Target, a bacterial BolA family transcriptional regulator: MRVQLNMNSTQRIAIIKQRLQEHFSPESLEVIDDSEKHRGHPGSLTGAGHYTVLIAAECFANKSRIVVHREIYGILNDLIPQEIHALQIKVLSAIS

Starting nanobody (VHH): EVQLVESGGGLVQAGGSLRLSCVASGITFGNGSLAWYRQPPGNERDWVATIFKDKTYAADSVKGRFTVSRDNAKNTLYLQMNSLEPEDTATYYCWDNTHQIWGQGTLVTVSS

Computed backbone of the complex, before any changes:
Amino acid sequence: MRVQLNMNSTQRIAIIKQRLQEHFSPESLEVIDDSEKHRGHPGSLTGAGHYTVLIAAECFANKSRIVVHREIYGILNDLIPQEIHALQIKVLSAIS
Amino acid sequence: EVQLVESGGGLVQAGGSLRLSCVASGITFGNGSLAWYRQPPGNERDWVATIFKDKTYAADSVKGRFTVSRDNAKNTLYLQMNSLEPEDTATYYCWDNTHQIWGQGTLVTVSS
């Protein structure tokens, strides 16, 4: 019998960070729980998460935004929509 | 008690400058990302700038005008804001990504 993941926001953030660290070795990674901005969404009993990911990684060079977004969604696919209700991705470029 | 406290906000004329500070207590800023966000009146919170180790990142709308920095001895994150525009009017928040903590915010109002 497969154990169903029913995580809290801290656990979701940790998994998102871990997977993105492992796959992209980002120079910078922020994960923000934006669920409070979207509170009142019907059907959310545990506050299923709205997350914003800000990420900078060298491996994104020469990739389109669509490709990068697809790769990130692919890495997190099993968490959507049960744990991650909505995901916003912002790819950052260093200035220093 | 763990908290982040922003200061340095206020009313300033367009073209002016302000320096915001964010002091942490109850924790020491580590090697994780520290950032500034802002929430304009009636709008969603937007990313402004991030410092991670020795690298900085900034939103296109503030590049060249805003500089994020930190002083580890003072456990403080800074945002130097130059050439301020009315569109920079917002409550500015400090964010510690490692500890997942927001500050209380400091209001910046830029008048034309």
């Amino acid at each position: 019998m497969r154990v169903q993941l029913n995580m809290n926001s801290t656990q979701r953030i940790a998994i998102i960070k871990q997977r993105l660290q492992e796959h992209f070795s980002p120079e910078s990674l922020e994960v923000i729980d934006d669920s409070e901005k979207h509170r009142g969404h019907p059907g959310s009993l545990t506050g299923a998460g709205h997350y914003t990911v800000l990420i900078a990684a060298e491996c994104f060079a020469n990739k389109s935004r669509i490709v990068v977004h697809r790769e990130i969604y692919g890495i997190l696919n099993d968490l959507i929509p049960q744990e991650i209700h909505a995901l916003q991705i912002k790819v950052l470029s260093a200035i220093s | 008690e763990v908290q982040l406290v922003e200061s340095g906000g206020g009313l300033v004329q367009a073209g002016g400058s302000l320096r915001l500070s964010c002091v942490a207590s109850g924790i020491t800023f580590g090697n994780g990302s520290l950032a500034w966000y802002r929430q304009p009146p009636g709008n969603e919170r937007d990313w402004v700038a991030t410092i991670f180790k020795d690298k900085t990142y900034a939103a296109d709308s503030v590049k060249g005008r805003f500089t994020v920095s930190r002083d580890n001895a003072k456990n403080t994150l800074y945002l130097q804001m130059n050439s301020l525009e009315p569109e920079d009017t917002a409550t500015y928040y400090c964010w510690d990504n490692t500890h997942q903590i927001w500050g209380q915010g400091t209001l910046v109002t830029v008048s034309s």

The site centred on the target strand from Glu27 to Ile32, with helical Ile13 and Lys17 nearby, and extended across Leu54, Ala56 and Leu92 to the tail around Ile95. Numbering is sequential along each chain and follows no antibody scheme. All structures and outcomes here were computed, and none was measured experimentally.

## Design 1: position 56

Proline went in place of Thr56 in the binder's CDR2, which had hydrogen-bonded to target Ser96 and, backbone to backbone, to Ile95. The predicted binding verdict was neutral, so the start remained the running best. Proline lost the Ser96 bonds but kept the backbone link and rested against Ile95, suggesting that Ser96 was dispensable.

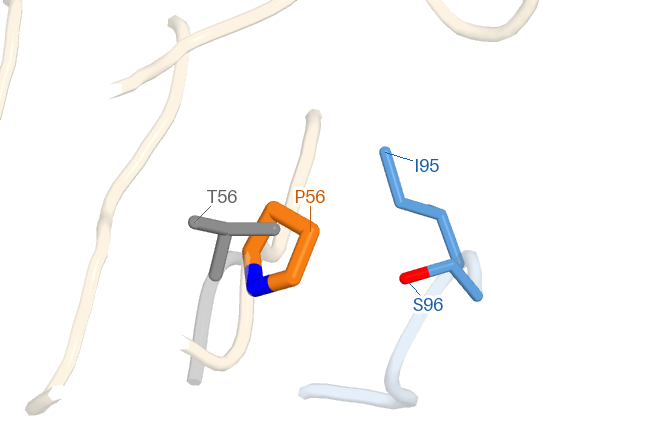
Proline (orange) in place of Thr56 (gray), beside target Ile95 and Ser96 (blue). These views use one predicted model apiece and draw its polar contacts as dashes; the text follows the consensus of the predictions, so the two can differ.

## Design 2: position 57

Tryptophan went in place of Tyr57, which lay against target Ser28, Ala56 and Leu92 through Ala94. With it, the binder was expected to bind much as before. The larger ring covered similar ground and bonded to Ser93's backbone, perhaps offsetting the loss of binder Thr56's link to target Ile95.

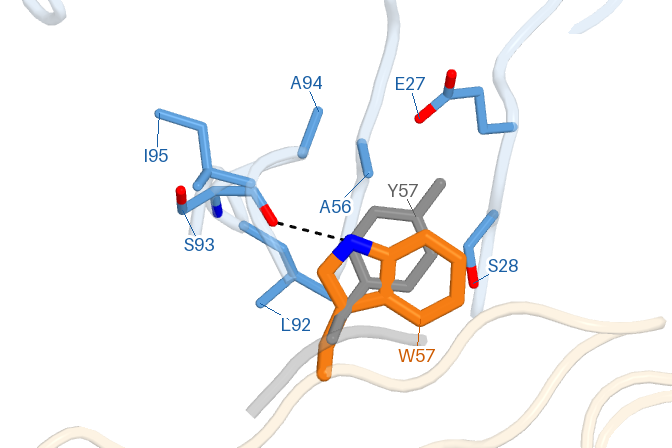
Tryptophan in place of Tyr57, near target Ser28, Leu92 and Ser93.

## Design 3: positions 33 and 57

This design put aspartate in place of CDR1's Ser33, which touched target Ser28 and Glu30, and serine in place of the broadly packed Tyr57. The variant was predicted to bind far worse. No reliable pose emerged; an acid beside Glu30, the missing ring, or both could have been responsible.

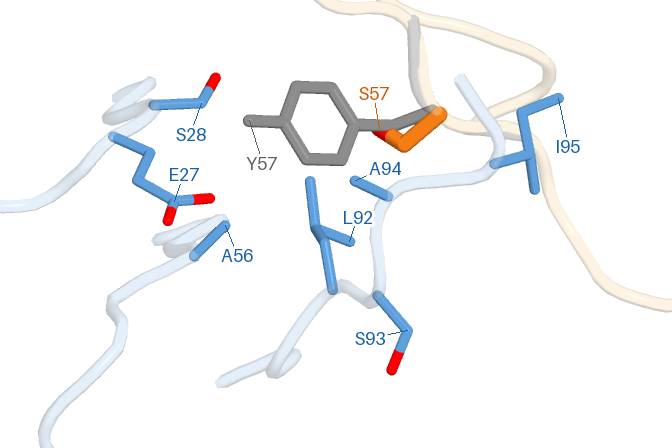
Serine in place of Tyr57, overlaid on the earlier pose near target Ala56 and Leu92.

## Design 4: positions 33 and 56

Alanine went in place of Ser33, which hydrogen-bonded to target Ser28, and arginine in place of Thr56, which bonded to target Ile95 and Ser96. The computed verdict was favorable, and the pair became the running best. Contact with Glu30 and the Ile95 backbone link survived, while the bonds to both target serines disappeared. These contacts did not explain the gain, and neither substitution was tested alone.

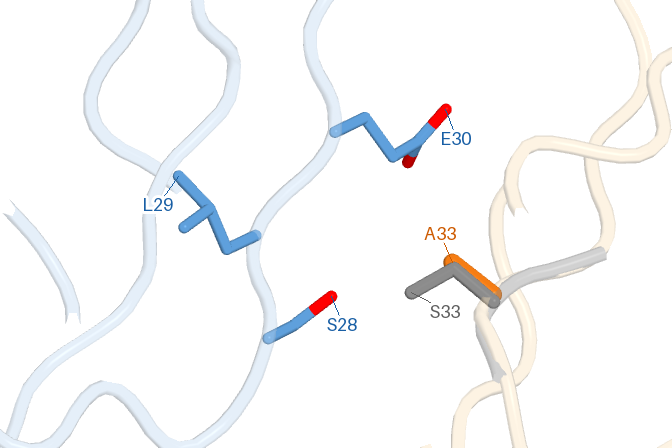
Alanine in place of Ser33, beside target Ser28, Leu29 and Glu30.

## Design 5: position 53

Asparagine went in place of Lys53, a CDR2 residue with no lasting target contact. The modelled binder held on about as before. Asparagine found no partner either, which probably explained the indifference.

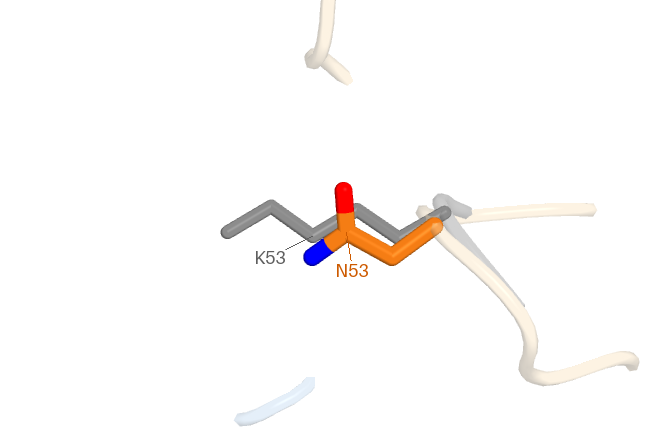
Asparagine in place of Lys53, with no target residue near enough to show.

## Design 6: positions 57 and 100

Phenylalanine went in place of Tyr57, by now also hydrogen-bonded to target Glu27, and aspartate in place of CDR3's Gln100, which touched target Ile13 and bonded to Val31's backbone. Predicted binding was far worse. The complex could not be placed reliably. Losing the tyrosine hydroxyl or the glutamine amide may have removed a needed hydrogen-bond donor.

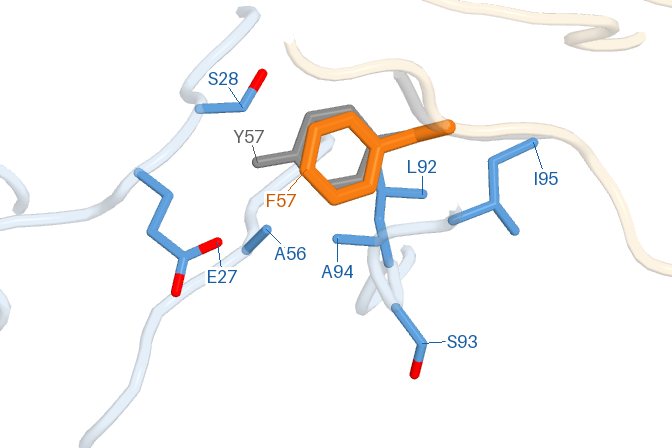
Phenylalanine in place of Tyr57, overlaid on the earlier pose near target Glu27 and Leu92.

## Design 7: positions 52 and 56

Leucine went in place of Phe52, which rested on target Glu27 and Ser28, and lysine in place of Arg56, the backbone partner of target Ile95. The predicted verdict was strongly unfavorable. With no dependable structure, neither substitution could be singled out.

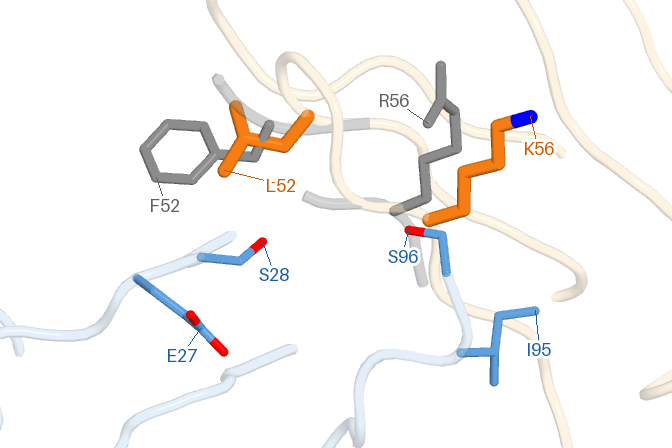
Lysine in place of Arg56 and leucine in place of Phe52, with target Glu27, Ser28 and Ile95.

## Design 8: position 52

Isoleucine alone went in place of Phe52, over target Glu27 and Ser28. With it, the binder was expected to bind far less avidly. Its pose was uncertain; possibly a branched hydrocarbon fitted this polar patch less well than a flat ring.

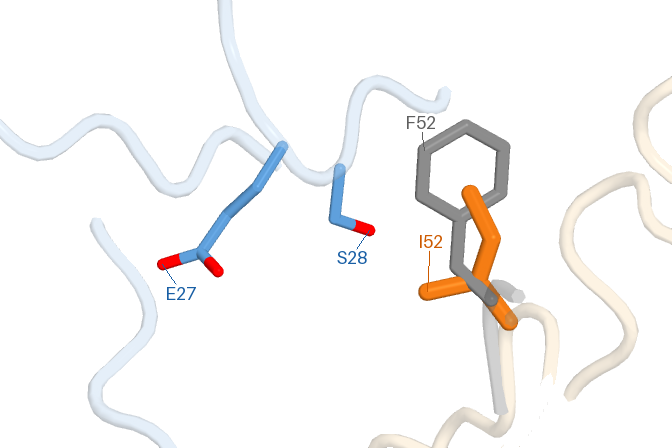
Isoleucine in place of Phe52, beside target Glu27 and Ser28.

## Design 9: position 97

Tyrosine went in place of CDR3's Asn97, which touched target Glu30 and hydrogen-bonded with Lys17 and the backbone of Leu29 and Val31. The variant bound far worse in the prediction. No trustworthy pose remained, perhaps because the ring was too bulky for this polar niche.

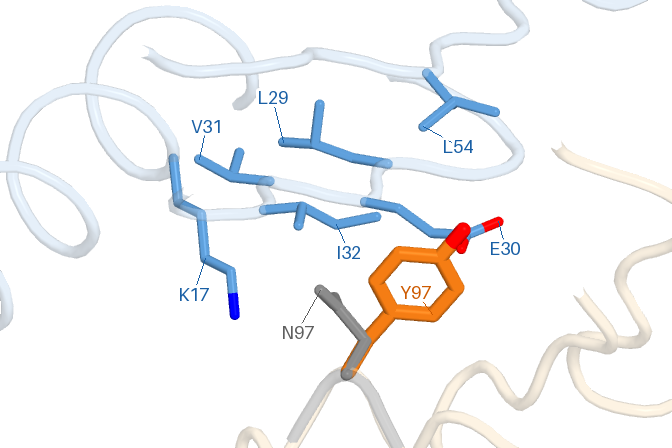
Tyrosine in place of Asn97, overlaid on the earlier pose near target Lys17, Leu29 and Val31.

## Design 10: position 57

Asparagine went in place of Tyr57, whose contacts spanned target Glu27, Ala56 and Leu92. The computed verdict was heavily unfavorable. The binding geometry was unresolved, but since tryptophan had been tolerated, this patch seemed to need a large ring.

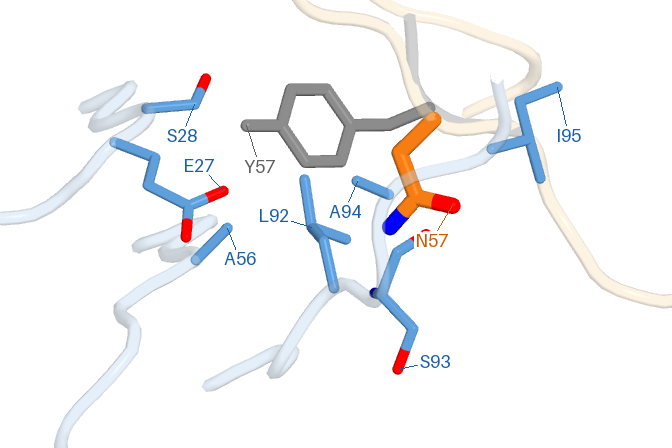
Asparagine in place of Tyr57, overlaid on the earlier pose near target Glu27, Ala56 and Leu92.

## Design 11: position 97

Aspartate went in place of Asn97, which lay between target Lys17 and the Leu29 to Val31 stretch. With it, the binder was predicted to bind far more avidly, and it became the running best. Aspartate gave up the Leu29 bond, kept the other contacts and formed a salt bridge with Lys17. Adding a complementary charge without extra bulk was the likely advantage.

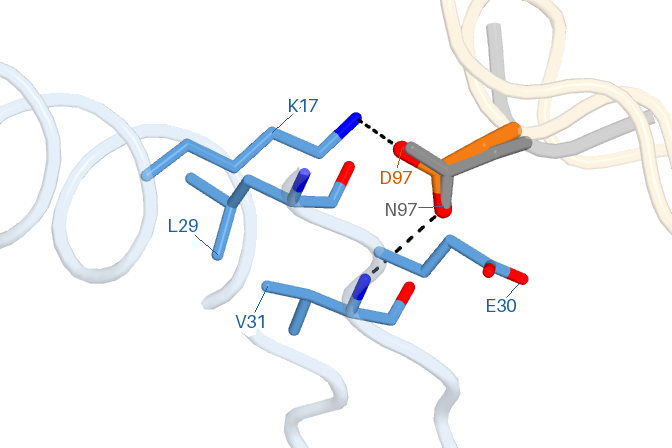
Aspartate in place of Asn97, beside target Lys17, Glu30 and Val31.

## Design 12: position 52

Leucine, this time alone, went in place of Phe52 against target Glu27 and Ser28. The variant was computed to bind worse. Leucine touched only Ser28, and binder Asp97 now sat near the like-charged target Glu30. A poorer local fit or that repulsion may have been the cost.

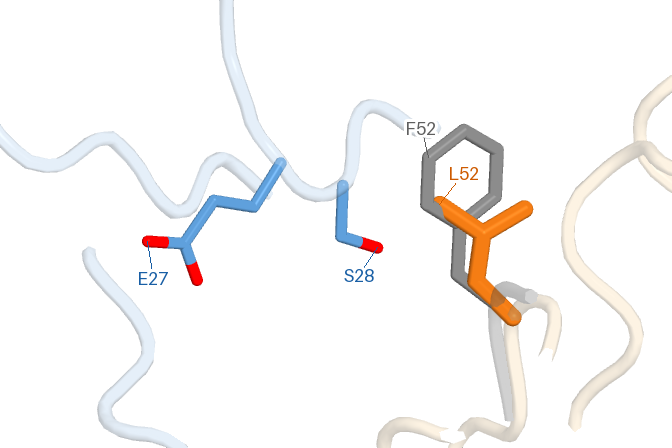
Leucine in place of Phe52, beside target Glu27 and Ser28.

## Design 13: positions 56 and 97

Alanine went in place of Arg56, which contacted target Ile95 and Ser96, and lysine in place of Asp97, the partner of target Lys17. The predicted verdict was sharply unfavorable. No credible pose was found. A positive charge facing Lys17 was a plausible cause, though the alanine could have contributed.

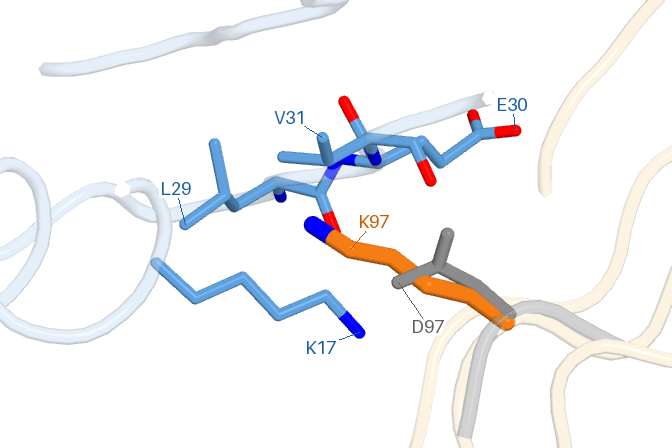
Lysine in place of Asp97, overlaid on the earlier pose near target Lys17 and Glu30.

## Design 14: position 52

Threonine went in place of Phe52, the ring covering target Glu27 and Ser28. The binder was expected to bind more avidly, and this became the running best. Like leucine, threonine touched only Ser28, so contacts alone did not explain the difference. A small polar side chain may have suited this surface better than leucine, isoleucine or the original ring.

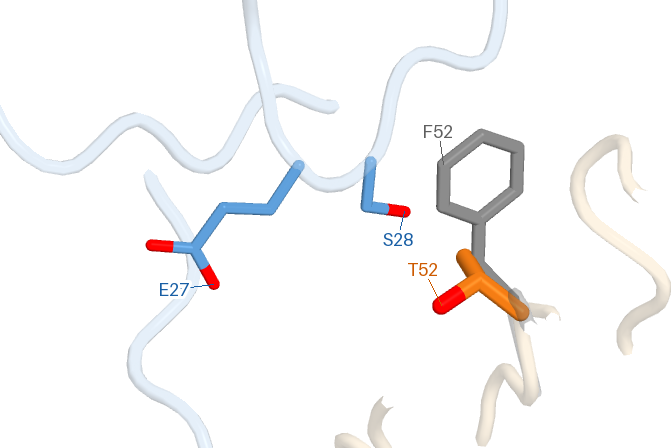
Threonine in place of Phe52, beside target Glu27 and Ser28.

## Design 15: positions 97 and 100

Serine went in place of Asp97, salt-bridged to target Lys17, and arginine in place of Gln100, which lay against target Ile13. The variant was predicted to bind far worse. The salt bridge and both bonds to target Val31 vanished, and arginine approached Lys17. Target Glu30 traded its bonds with binder Tyr37 and Thr50 for ones with Ser97 and Trp95. Together, the substitutions probably turned attraction at Lys17 into repulsion.

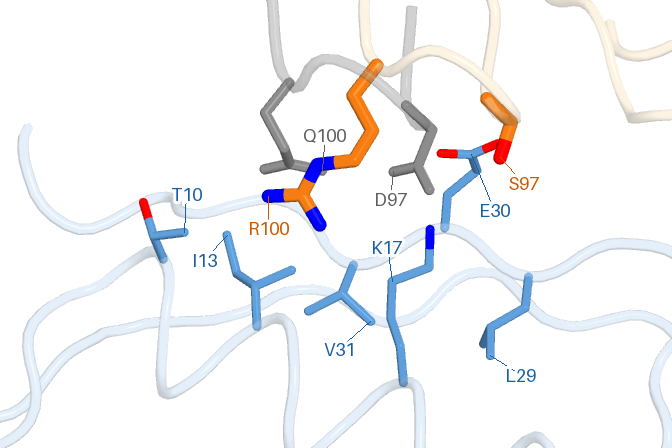
Serine in place of Asp97 and arginine in place of Gln100, near target Ile13, Lys17 and Val31.

## Design 16: position 55

Methionine went in place of Lys55, which formed a salt bridge with target Glu27. The modelled verdict was neutral, and lysine stayed. Methionine only grazed target Ala94, suggesting that the bridge added little, as is common for charge pairs exposed to water.

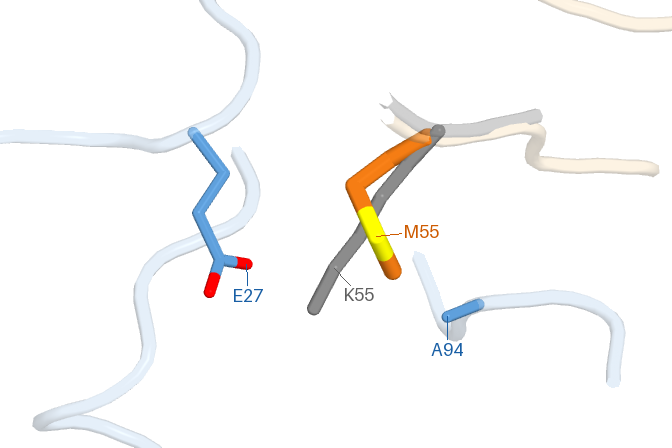
Methionine in place of Lys55, with target Glu27 and Ala94.

## Design 17: positions 35 and 56

Proline went in place of Ala35, which just brushed target Glu30, and isoleucine in place of Arg56, against target Ile95. With both, the binder was expected to bind less avidly. Isoleucine preserved the Ile95 contacts and proline pressed on Glu30, but binder Ala33 and Thr50 lost hold of that glutamate. This rearrangement may have outweighed a new salt bridge from binder Asp46 to target Lys90.

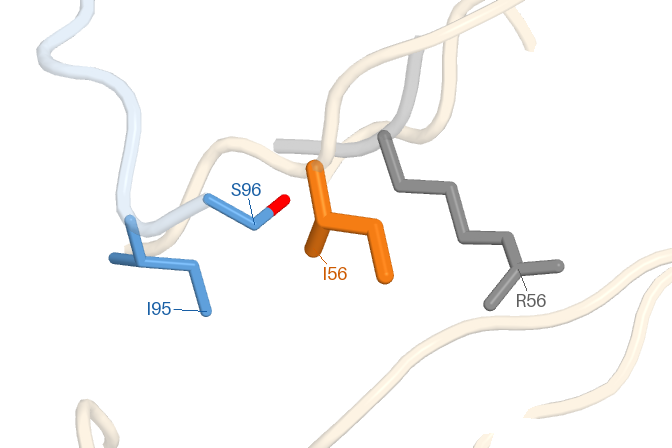
Isoleucine in place of Arg56, beside target Ile95 and Ser96.

## Design 18: positions 33 and 57

Glutamine went in place of Ala33, which touched target Glu30, and histidine in place of Tyr57, which reached from target Glu27 to Ala94. The variant's predicted binding was worse. Glutamine added bonds to target Leu29 and Glu30, while histidine kept the Glu27 bond but covered less surface. Binder Lys55 lost its salt bridge and Arg56 its backbone link, so a loosened CDR2 may have outweighed the additions.

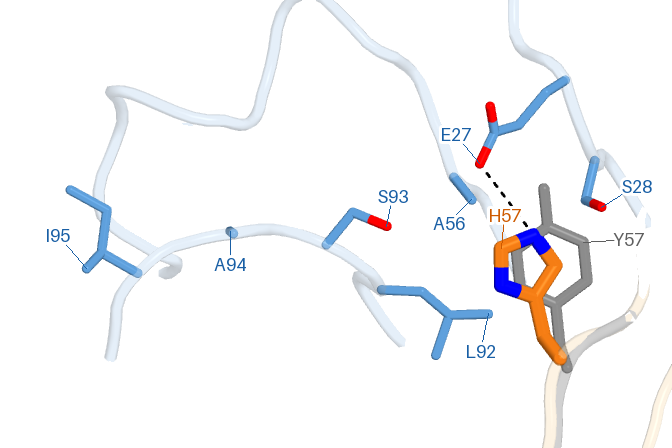
Histidine in place of Tyr57, near target Glu27, Ala56 and Leu92.

## The overall best and what the predictions favored

Design 14 was the overall best, predicted to bind far better than the start. It carried alanine in place of Ser33, threonine in place of Phe52, arginine in place of Thr56 and aspartate in place of Asn97.

Its sequence: EVQLVESGGGLVQAGGSLRLSCVASGITFGNGALAWYRQPPGNERDWVATITKDKRYAADSVKGRFTVSRDNAKNTLYLQMNSLEPEDTATYYCWDDTHQIWGQGTLVTVSS

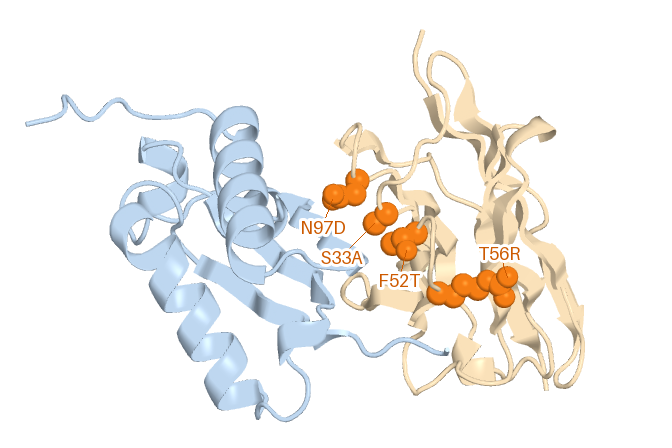
The final complex, with the target pale blue, the binder pale orange and the substituted side chains as orange spheres.

The predictions most clearly favored a short acid at binder position 97, facing target Lys17, and a large aromatic, tyrosine or tryptophan, at 57 over target Ala56 and Leu92. Small, polar threonine did best at 52. Binder Ala33 and Arg56 were favored as a pair, with 56 bonding through its backbone, while 53 and 55 each tolerated a change.

The best design also kept binder Tyr37 and Thr50 bonded to target Glu30, and Gln100 to target Val31. Binder Trp47 covered target Leu54 and Leu92, and Trp95 and Trp102 covered target Ile32, though none of these binder positions was varied alone.

The predictions argued against bulk at 97, leucine or isoleucine at 52, and small side chains at 57. On the weaker evidence of paired substitutions, they also disfavored positive charge at 97 or 100, an acid at 33 or 100, and proline at 35.